The starting design is a 67-residue minibinder that lies against its target with two helices. The target is an Actinomycetes protein containing an Activator of Hsp90 ATPase homologue 1/2-like C-terminal domain.

Target: MDPRTFRTRATLGTADGGTPALRFEHDYGHAPERVWRAVTDGERHSEWFGFPVVIEPVKDGRFSVTFSPDMVEEGRVLEVDEPHRFAYTGRGDVYRWTITPDGDGSRVVLENEMGDPDHMPYSAAGFHLALDKMEDLLDREAGRPASGSADDGPSFDDLVGYYTDLRDKSA

Starting design: SEEERELLNKIKDKALNFAVELHWSIKYFVEENKASKEIEDKLFEEYEKIVKLLVKIIKELEKIVDQ

Predicted structure:
Amino acid sequence: MDPRTFRTRATLGTADGGTPALRFEHDYGHAPERVWRAVTDGERHSEWFGFPVVIEPVKDGRFSVTFSPDMVEEGRVLEVDEPHRFAYTGRGDVYRWTITPDGDGSRVVLENEMGDPDHMPYSAAGFHLALDKMEDLLDREAGRPASGSADDGPSFDDLVGYYTDLRDKSA
Amino acid sequence: SEEERELLNKIKDKALNFAVELHWSIKYFVEENKASKEIEDKLFEEYEKIVKLLVKIIKELEKIVDQ
Repeated sequence: MDPRTFRTRATLGTADGGTPALRFEHDYGHAPERVWRAVTDGERHSEWFGFPVVIEPVKDGRFSVTFSPDMVEEGRVLEVDEPHRFAYTGRGDVYRWTITPDGDGSRVVLENEMGDPDHMPYSAAGFHLALDKMEDLLDREAGRPASGSADDGPSFDDLVGYYTDLRDKSA
Repeated sequence: SEEERELLNKIKDKALNFAVELHWSIKYFVEENKASKEIEDKLFEEYEKIVKLLVKIIKELEKIVDQ
């Protein structure tokens, strides 16, 4: 599948300290307040992300992800500026959401500052598909037909290959 | 020692990353291939056994470091 047609777009760069940073962009046909709720409400986040997520959306609040009953990752909320900015830690990474109005919809940026880039291709593929699935959740809550963006887009294996190439070219 | 504790923390991080990577790989394989509920349940049963073994390894390493 031609990456130029992806609804979720990504670039790999570095943060100020030289930390690898992966930047996702996705334009949603939904107001910032709806996107904000999908990102910061634990039940909604769990649905599109595909793992149980608990969020206390206040500075220093809890952000936890359950990957297995025996393996729960605990993070912390770093920034809350509703409905525009939300940031938290997880697995030694920092995740920063920026949501800005774009007509009747939103331009969304998710930046992942990576503490250990060795596993980046799999996590990037997962986030890529999750951002496409969030569009379907937003459509459903708005009473729209599902766009099918997660079903019509690239496969997980295709994306792992894509992000592996992206990592290796910037090494 | 401090060196032993640092190595243990690195091993813990690698174990978590492996478990997450494996979980996503299984999850999307099941979804993209429309696997039956029976197959899905079996795959995640085996996944959970792997995670328990990783946790056991970490616990044994903690005993060594904590001596």

The first helix makes most of the contact. Its Trp24 sits among the target's Phe49, Phe51, Tyr122, Phe127 and Phe156, its Tyr28 rests on target Leu129 and Phe156, and its Glu31 pairs with target Lys133. The second helix covers the target from Ser68 to Met71. All structures and outcomes here come from computation, not from measurement.

## Trial 1: Positions 16 and 48

With Leu16 to Met and Glu48 to Asp in the binder, predicted affinity turns out higher. Met16, on the first helix, keeps target Met71 and trades target Arg91 for Glu73. On the second helix, Asp48 still hydrogen-bonds to target Ser68, touches Pro69 and no longer crowds the negative Asp70. Less repulsion may help, but the substitutions cannot be credited separately. Both enter the best design so far.

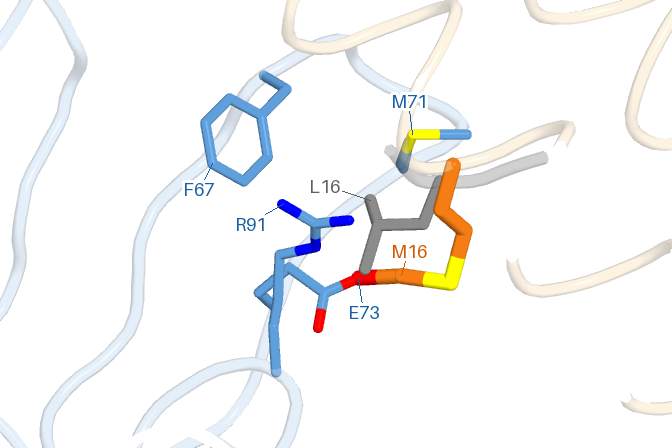
Leu16 to Met, with the old side chain gray, the new one orange, and target Phe67, Met71, Glu73 and Arg91 blue. These views use one predicted model apiece and draw its polar contacts as dashes; the discussion ignores those that don't recur across predictions.

## Trial 2: Positions 19 and 28

On this prediction, Ala19 to Leu with Tyr28 to Arg would make binding much weaker. Ala19 sits against target Met71, while Tyr28 hydrogen-bonds to the target's Gly126 backbone and lies on Leu129, Lys133 and Phe156. The variant cannot be placed reliably, so crowding at 19 and loss of the ring at 28 are only plausible causes.

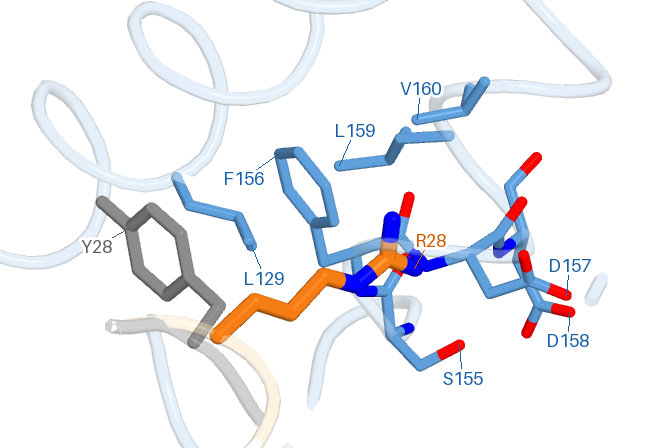
Tyr28 to Arg, laid onto the earlier design's pose, near target Leu129, Phe156 and Asp157.

## Trial 3: Position 28

Tyr28 to Lys is expected to weaken binding sharply. Again there is no trustworthy arrangement, but this time one substitution is responsible. Lysine probably cannot replace the ring against target Leu129 and Phe156, and it may repel target Lys133.

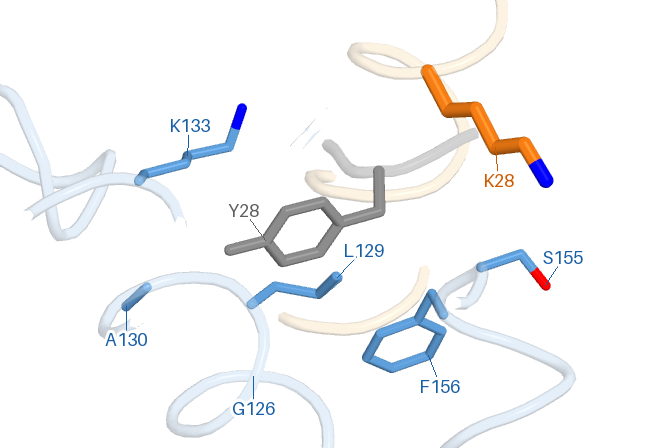
Tyr28 to Lys beside target Gly126, Leu129, Lys133 and Phe156.

## Trial 4: Position 51

The computed effect of Val51 to Ser on binding is negative. This second-helix valine covers target Ser68, Asp70 and Met71. Serine only hydrogen-bonds to target Ser68, and binder Asp48 loses its own bond there. Nonpolar cover seems worth more than the exchange.

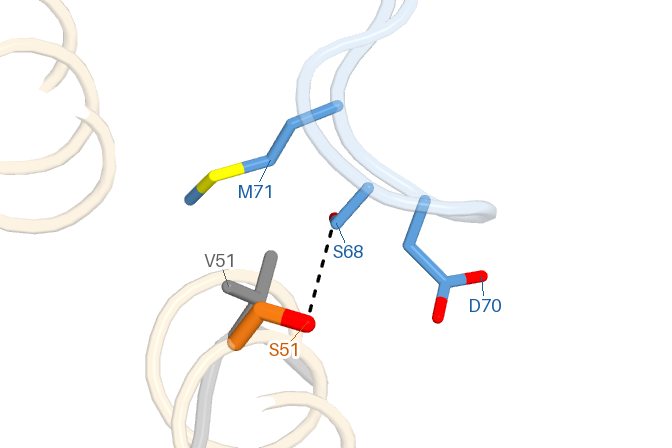
Val51 to Ser facing target Ser68, Asp70 and Met71.

## Trial 5: Positions 23 and 32

Under His23 to Met and Glu32 to Leu, modelled affinity moves far downward. Before the change, His23 leans on target Phe51, and Glu32 touches target Ser155 and hydrogen-bonds to the Phe156 backbone. A leucine side chain cannot make that bond, but the variant's placement is too uncertain to explain the fall.

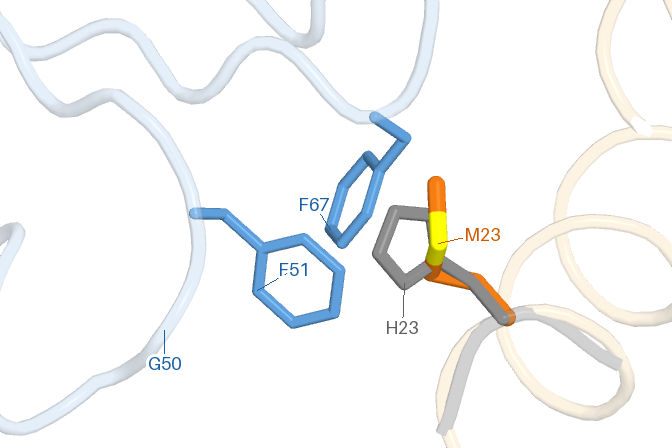
His23 to Met near target Gly50, Phe51 and Phe67.

## Trial 6: Position 28

Predicted affinity following Tyr28 to Asp turns out lower. Aspartate still touches target Phe156 but gives up Gly126, Leu129 and Lys133, and it brings its negative charge near target Asp157. Binder Glu32 also loses its hold. Lost packing and repulsion probably both contribute.

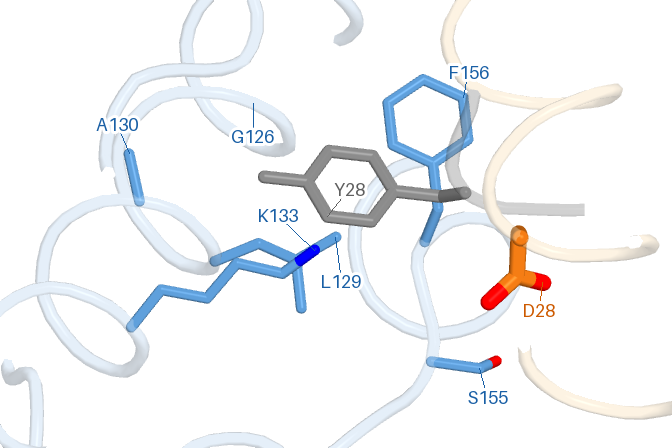
Tyr28 to Asp beside target Gly126, Leu129, Lys133 and Phe156.

## Trial 7: Positions 21 and 25

On this prediction, Glu21 to Phe with Ser25 to Arg would make binding far weaker. Midway along the first helix, Glu21 rests on target Tyr122, and Ser25 grazes target Tyr122 and Phe156. Bulkier side chains may not fit, although no dependable complex emerges to show it.

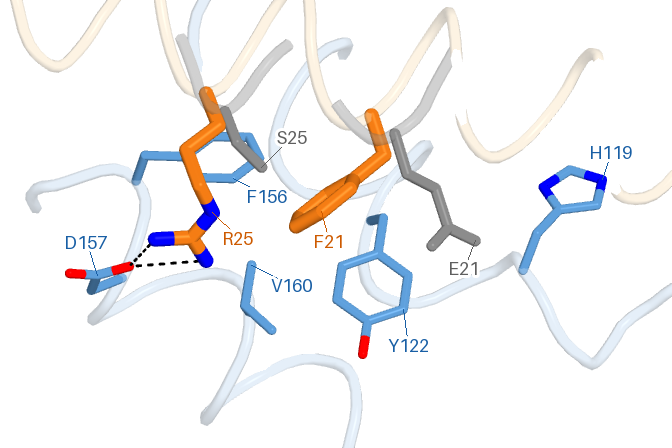
Glu21 to Phe and Ser25 to Arg near target His119, Tyr122 and Phe156.

## Trial 8: Positions 23 and 24

His23 to Ile with Trp24 to His is expected to weaken binding. Ile23 keeps target Phe51 and adds Phe67. His24 also reaches target Phe67 and keeps Phe51 and Phe156, but loses Phe49 and Gly126. The smaller, more polar ring probably fills this aromatic pocket less well, though either substitution could contribute.

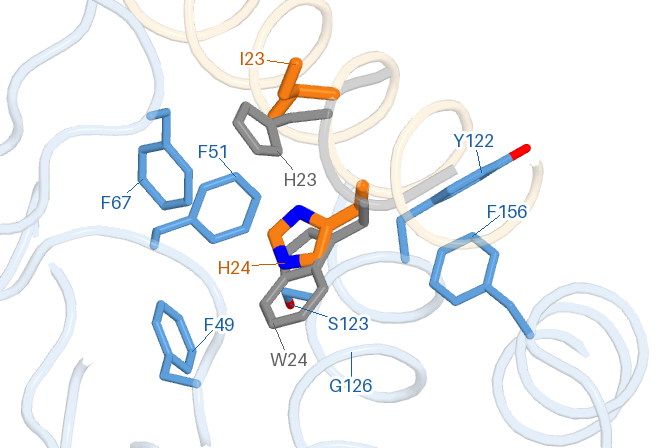
Trp24 to His and His23 to Ile among target Phe49, Phe51, Phe67 and Phe156.

## Trial 9: Position 23

The modelled effect of His23 to Tyr on binding is negative. Tyrosine stays on target Phe51 and adds a hydrogen bond to the Gly50 backbone. However, binder Lys27 leaves target Gly50, and binder Asp48 leaves target Ser68 and Pro69. The larger ring may win its bond by shifting the surrounding interface.

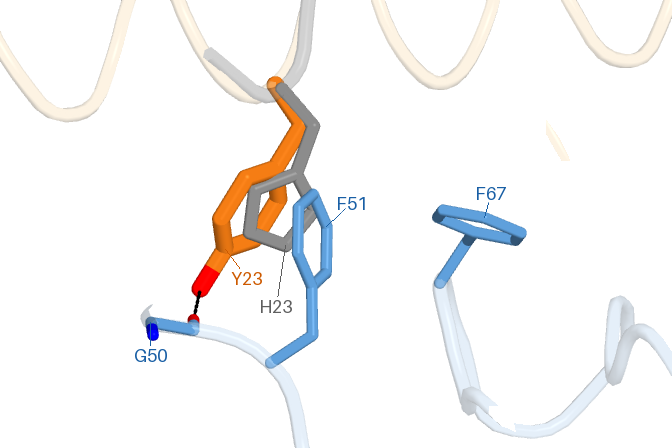
His23 to Tyr near target Gly50, Phe51 and Phe67.

## Trial 10: Position 48

Under Asp48 to Tyr, computed affinity moves downward. The ring lies against target Ser68 and Pro69, but the hydrogen bond to that serine is gone. This edge of the site appears to suit a small polar partner better.

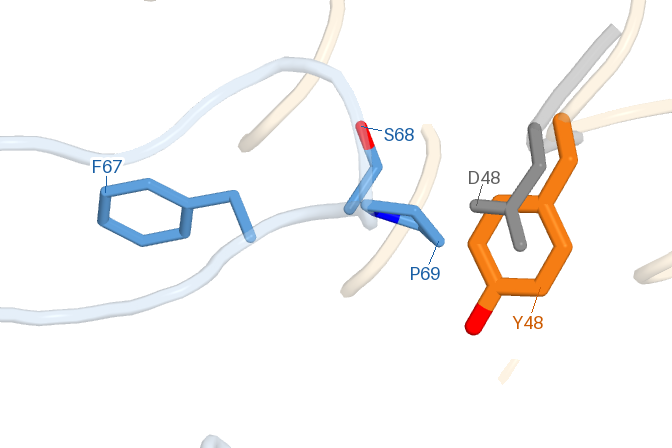
Asp48 to Tyr beside target Phe67, Ser68 and Pro69.

## Trial 11: Positions 24 and 32

Following Trp24 to Ser and Glu32 to Leu, predicted affinity turns out lower. Serine keeps target Phe156 but loses Phe49, Phe51 and Gly126. Leu32 gives up the bond to the target's Phe156 backbone and finds no lasting partner. Either the emptied pocket or the missing bond could be responsible.

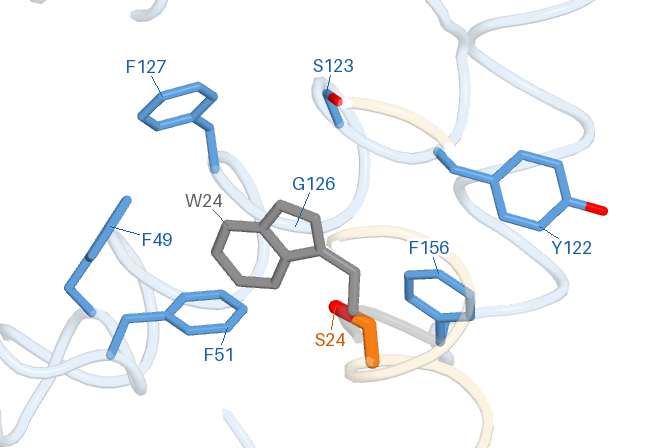
Trp24 to Ser among target Phe49, Phe51, Gly126 and Phe156.

## Trial 12: Position 27

On this prediction, Lys27 to Leu would make binding stronger. Lysine rests on target Gly50, whereas leucine only skims target Gly50 and Lys133, so its own contacts explain little. Nearby, binder Trp24 gains a hydrogen bond to the target's Phe49 backbone and a contact with Ser123. Removing a positive charge near target Lys133 may let the helix settle. Leu27 joins the best design so far.

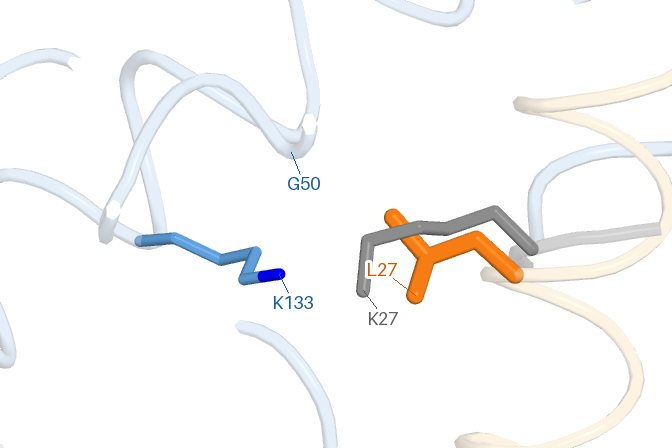
Lys27 to Leu near target Gly50 and Lys133.

## Trial 13: Position 23

His23 to Ser is expected to leave binding about as it is. Serine still touches target Phe51, so a ring seems unnecessary here. Contacts gained by binder Leu27 and Val51 may offset those lost by binder Met16 and Val20. His23 is retained.

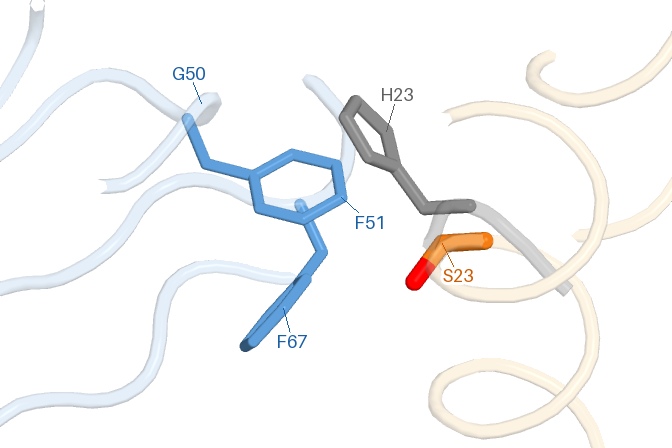
His23 to Ser near target Gly50, Phe51 and Phe67.

## Trial 14: Position 20

The computed effect of Val20 to Ser on binding is positive. Valine touches target Phe51, Phe67 and Arg91, while serine keeps only Phe67. In return, binder Asn17 hydrogen-bonds to target Asp116, and binder Leu27 and Tyr47 meet target Gly50 and Phe67 respectively. The smaller side chain may let both helices seat more closely. Ser20 is carried forward.

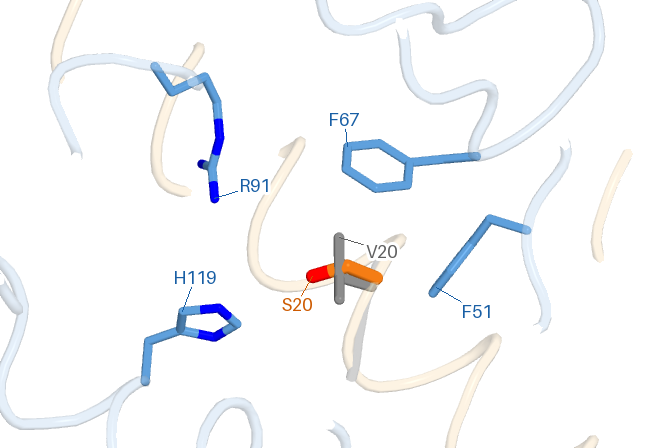
Val20 to Ser among target Phe51, Phe67, Arg91 and His119.

## Trial 15: Positions 13 and 48

Under Asp13 to Trp and Asp48 to Ala, modelled affinity moves downward. Position 13 exchanges a hydrogen bond from its backbone to target Arg91 for packing against Arg91 and Gly92. Ala48 loses the bond to target Ser68 and makes no stable contact. The added surface apparently fails to repay the lost bonds.

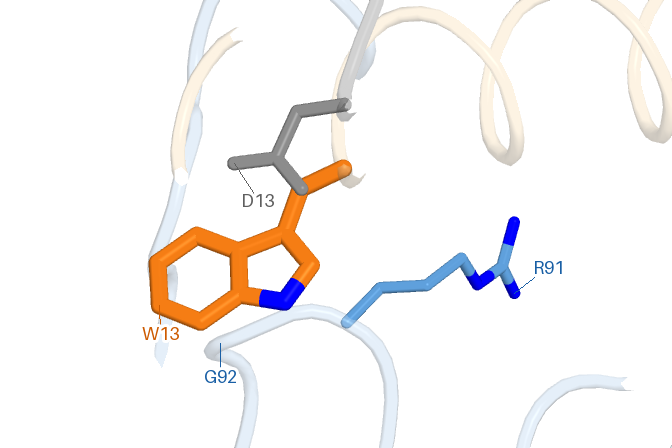
Asp13 to Trp beside target Arg91 and Gly92.

## Trial 16: Position 31

Predicted affinity following Glu31 to Lys turns out lower. Reversing the charge breaks the salt bridge to target Lys133, and the new lysine merely brushes target Asp151. Binder Tyr28 also lets go of target Gly126, and binder Lys34 of target Asp151, suggesting that the bridge steadies this end of the helix.

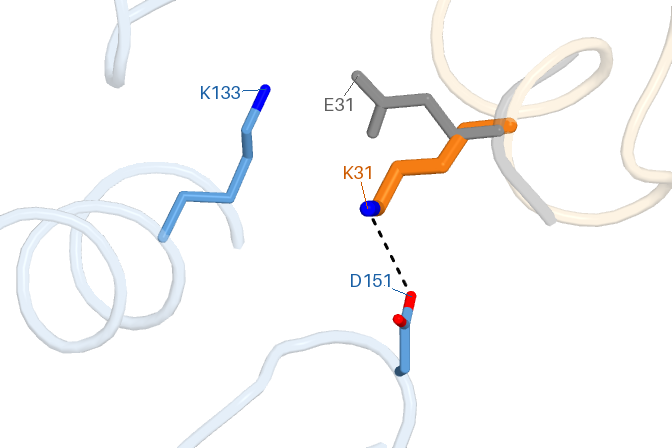
Glu31 to Lys near target Lys133 and Asp151.

## Trial 17: Positions 27 and 32

On this prediction, Leu27 to Val with Glu32 to Leu would make binding much weaker. Position 27 loses target Gly50, position 32 loses target Ser155 and Phe156, and neither finds a lasting replacement. Binder Tyr28 also leaves target Gly126. Together the substitutions appear to loosen the end of the first helix.

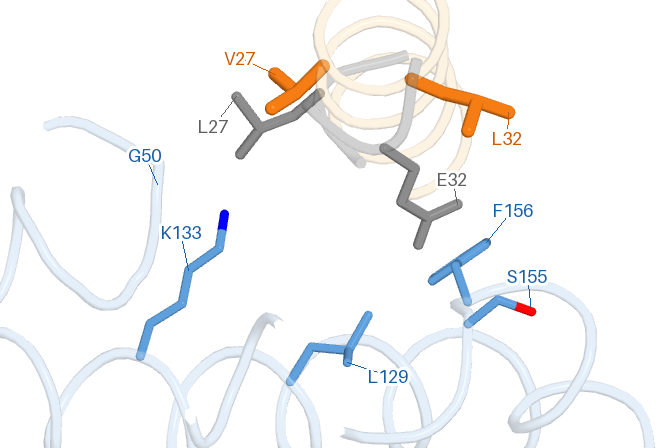
Glu32 to Leu and Leu27 to Val near target Gly50, Lys133, Ser155 and Phe156.

## The resulting design

The best design overall comes from trial 14 and carries Leu16 to Met, Val20 to Ser, Lys27 to Leu and Glu48 to Asp. It is predicted to bind far better than the start, with a confidently modelled interface.

Final design: SEEERELLNKIKDKAMNFASELHWSILYFVEENKASKEIEDKLFEEYDKIVKLLVKIIKELEKIVDQ

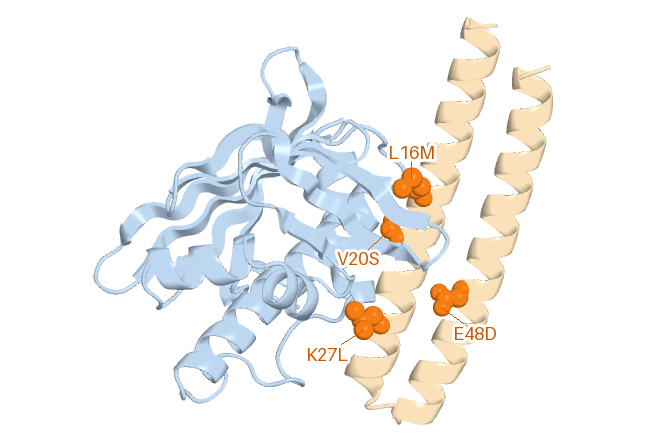
The final complex, with the target pale blue, the binder pale orange and the substituted side chains as orange spheres.

## What this target wants

The predictions favor an aromatic core on the binder's first helix: Trp24 in the phenylalanine-lined pocket, and Tyr28 against target Gly126, Leu129 and Phe156. Beyond it they favor Glu31 for target Lys133 and probably Glu32 for the target's Phe156 backbone, though neither 24 nor 32 is ever changed alone.

Around that core, they prefer small serine to valine at binder position 20 and uncharged leucine to lysine at 27, and accept histidine or serine at 23. Along the target's Ser68 to Glu73 stretch, they favor the binder's nonpolar Val51 and, as a pair, flexible Met16 and short, hydrogen-bonding Asp48.

They disfavor a charge of either sign at 28, lysine at 31, tyrosine at 23 or 48, and bulky residues at 21 and 25 together. Throughout, a side chain is best judged by what its neighbors gain or lose as well as by its own contacts.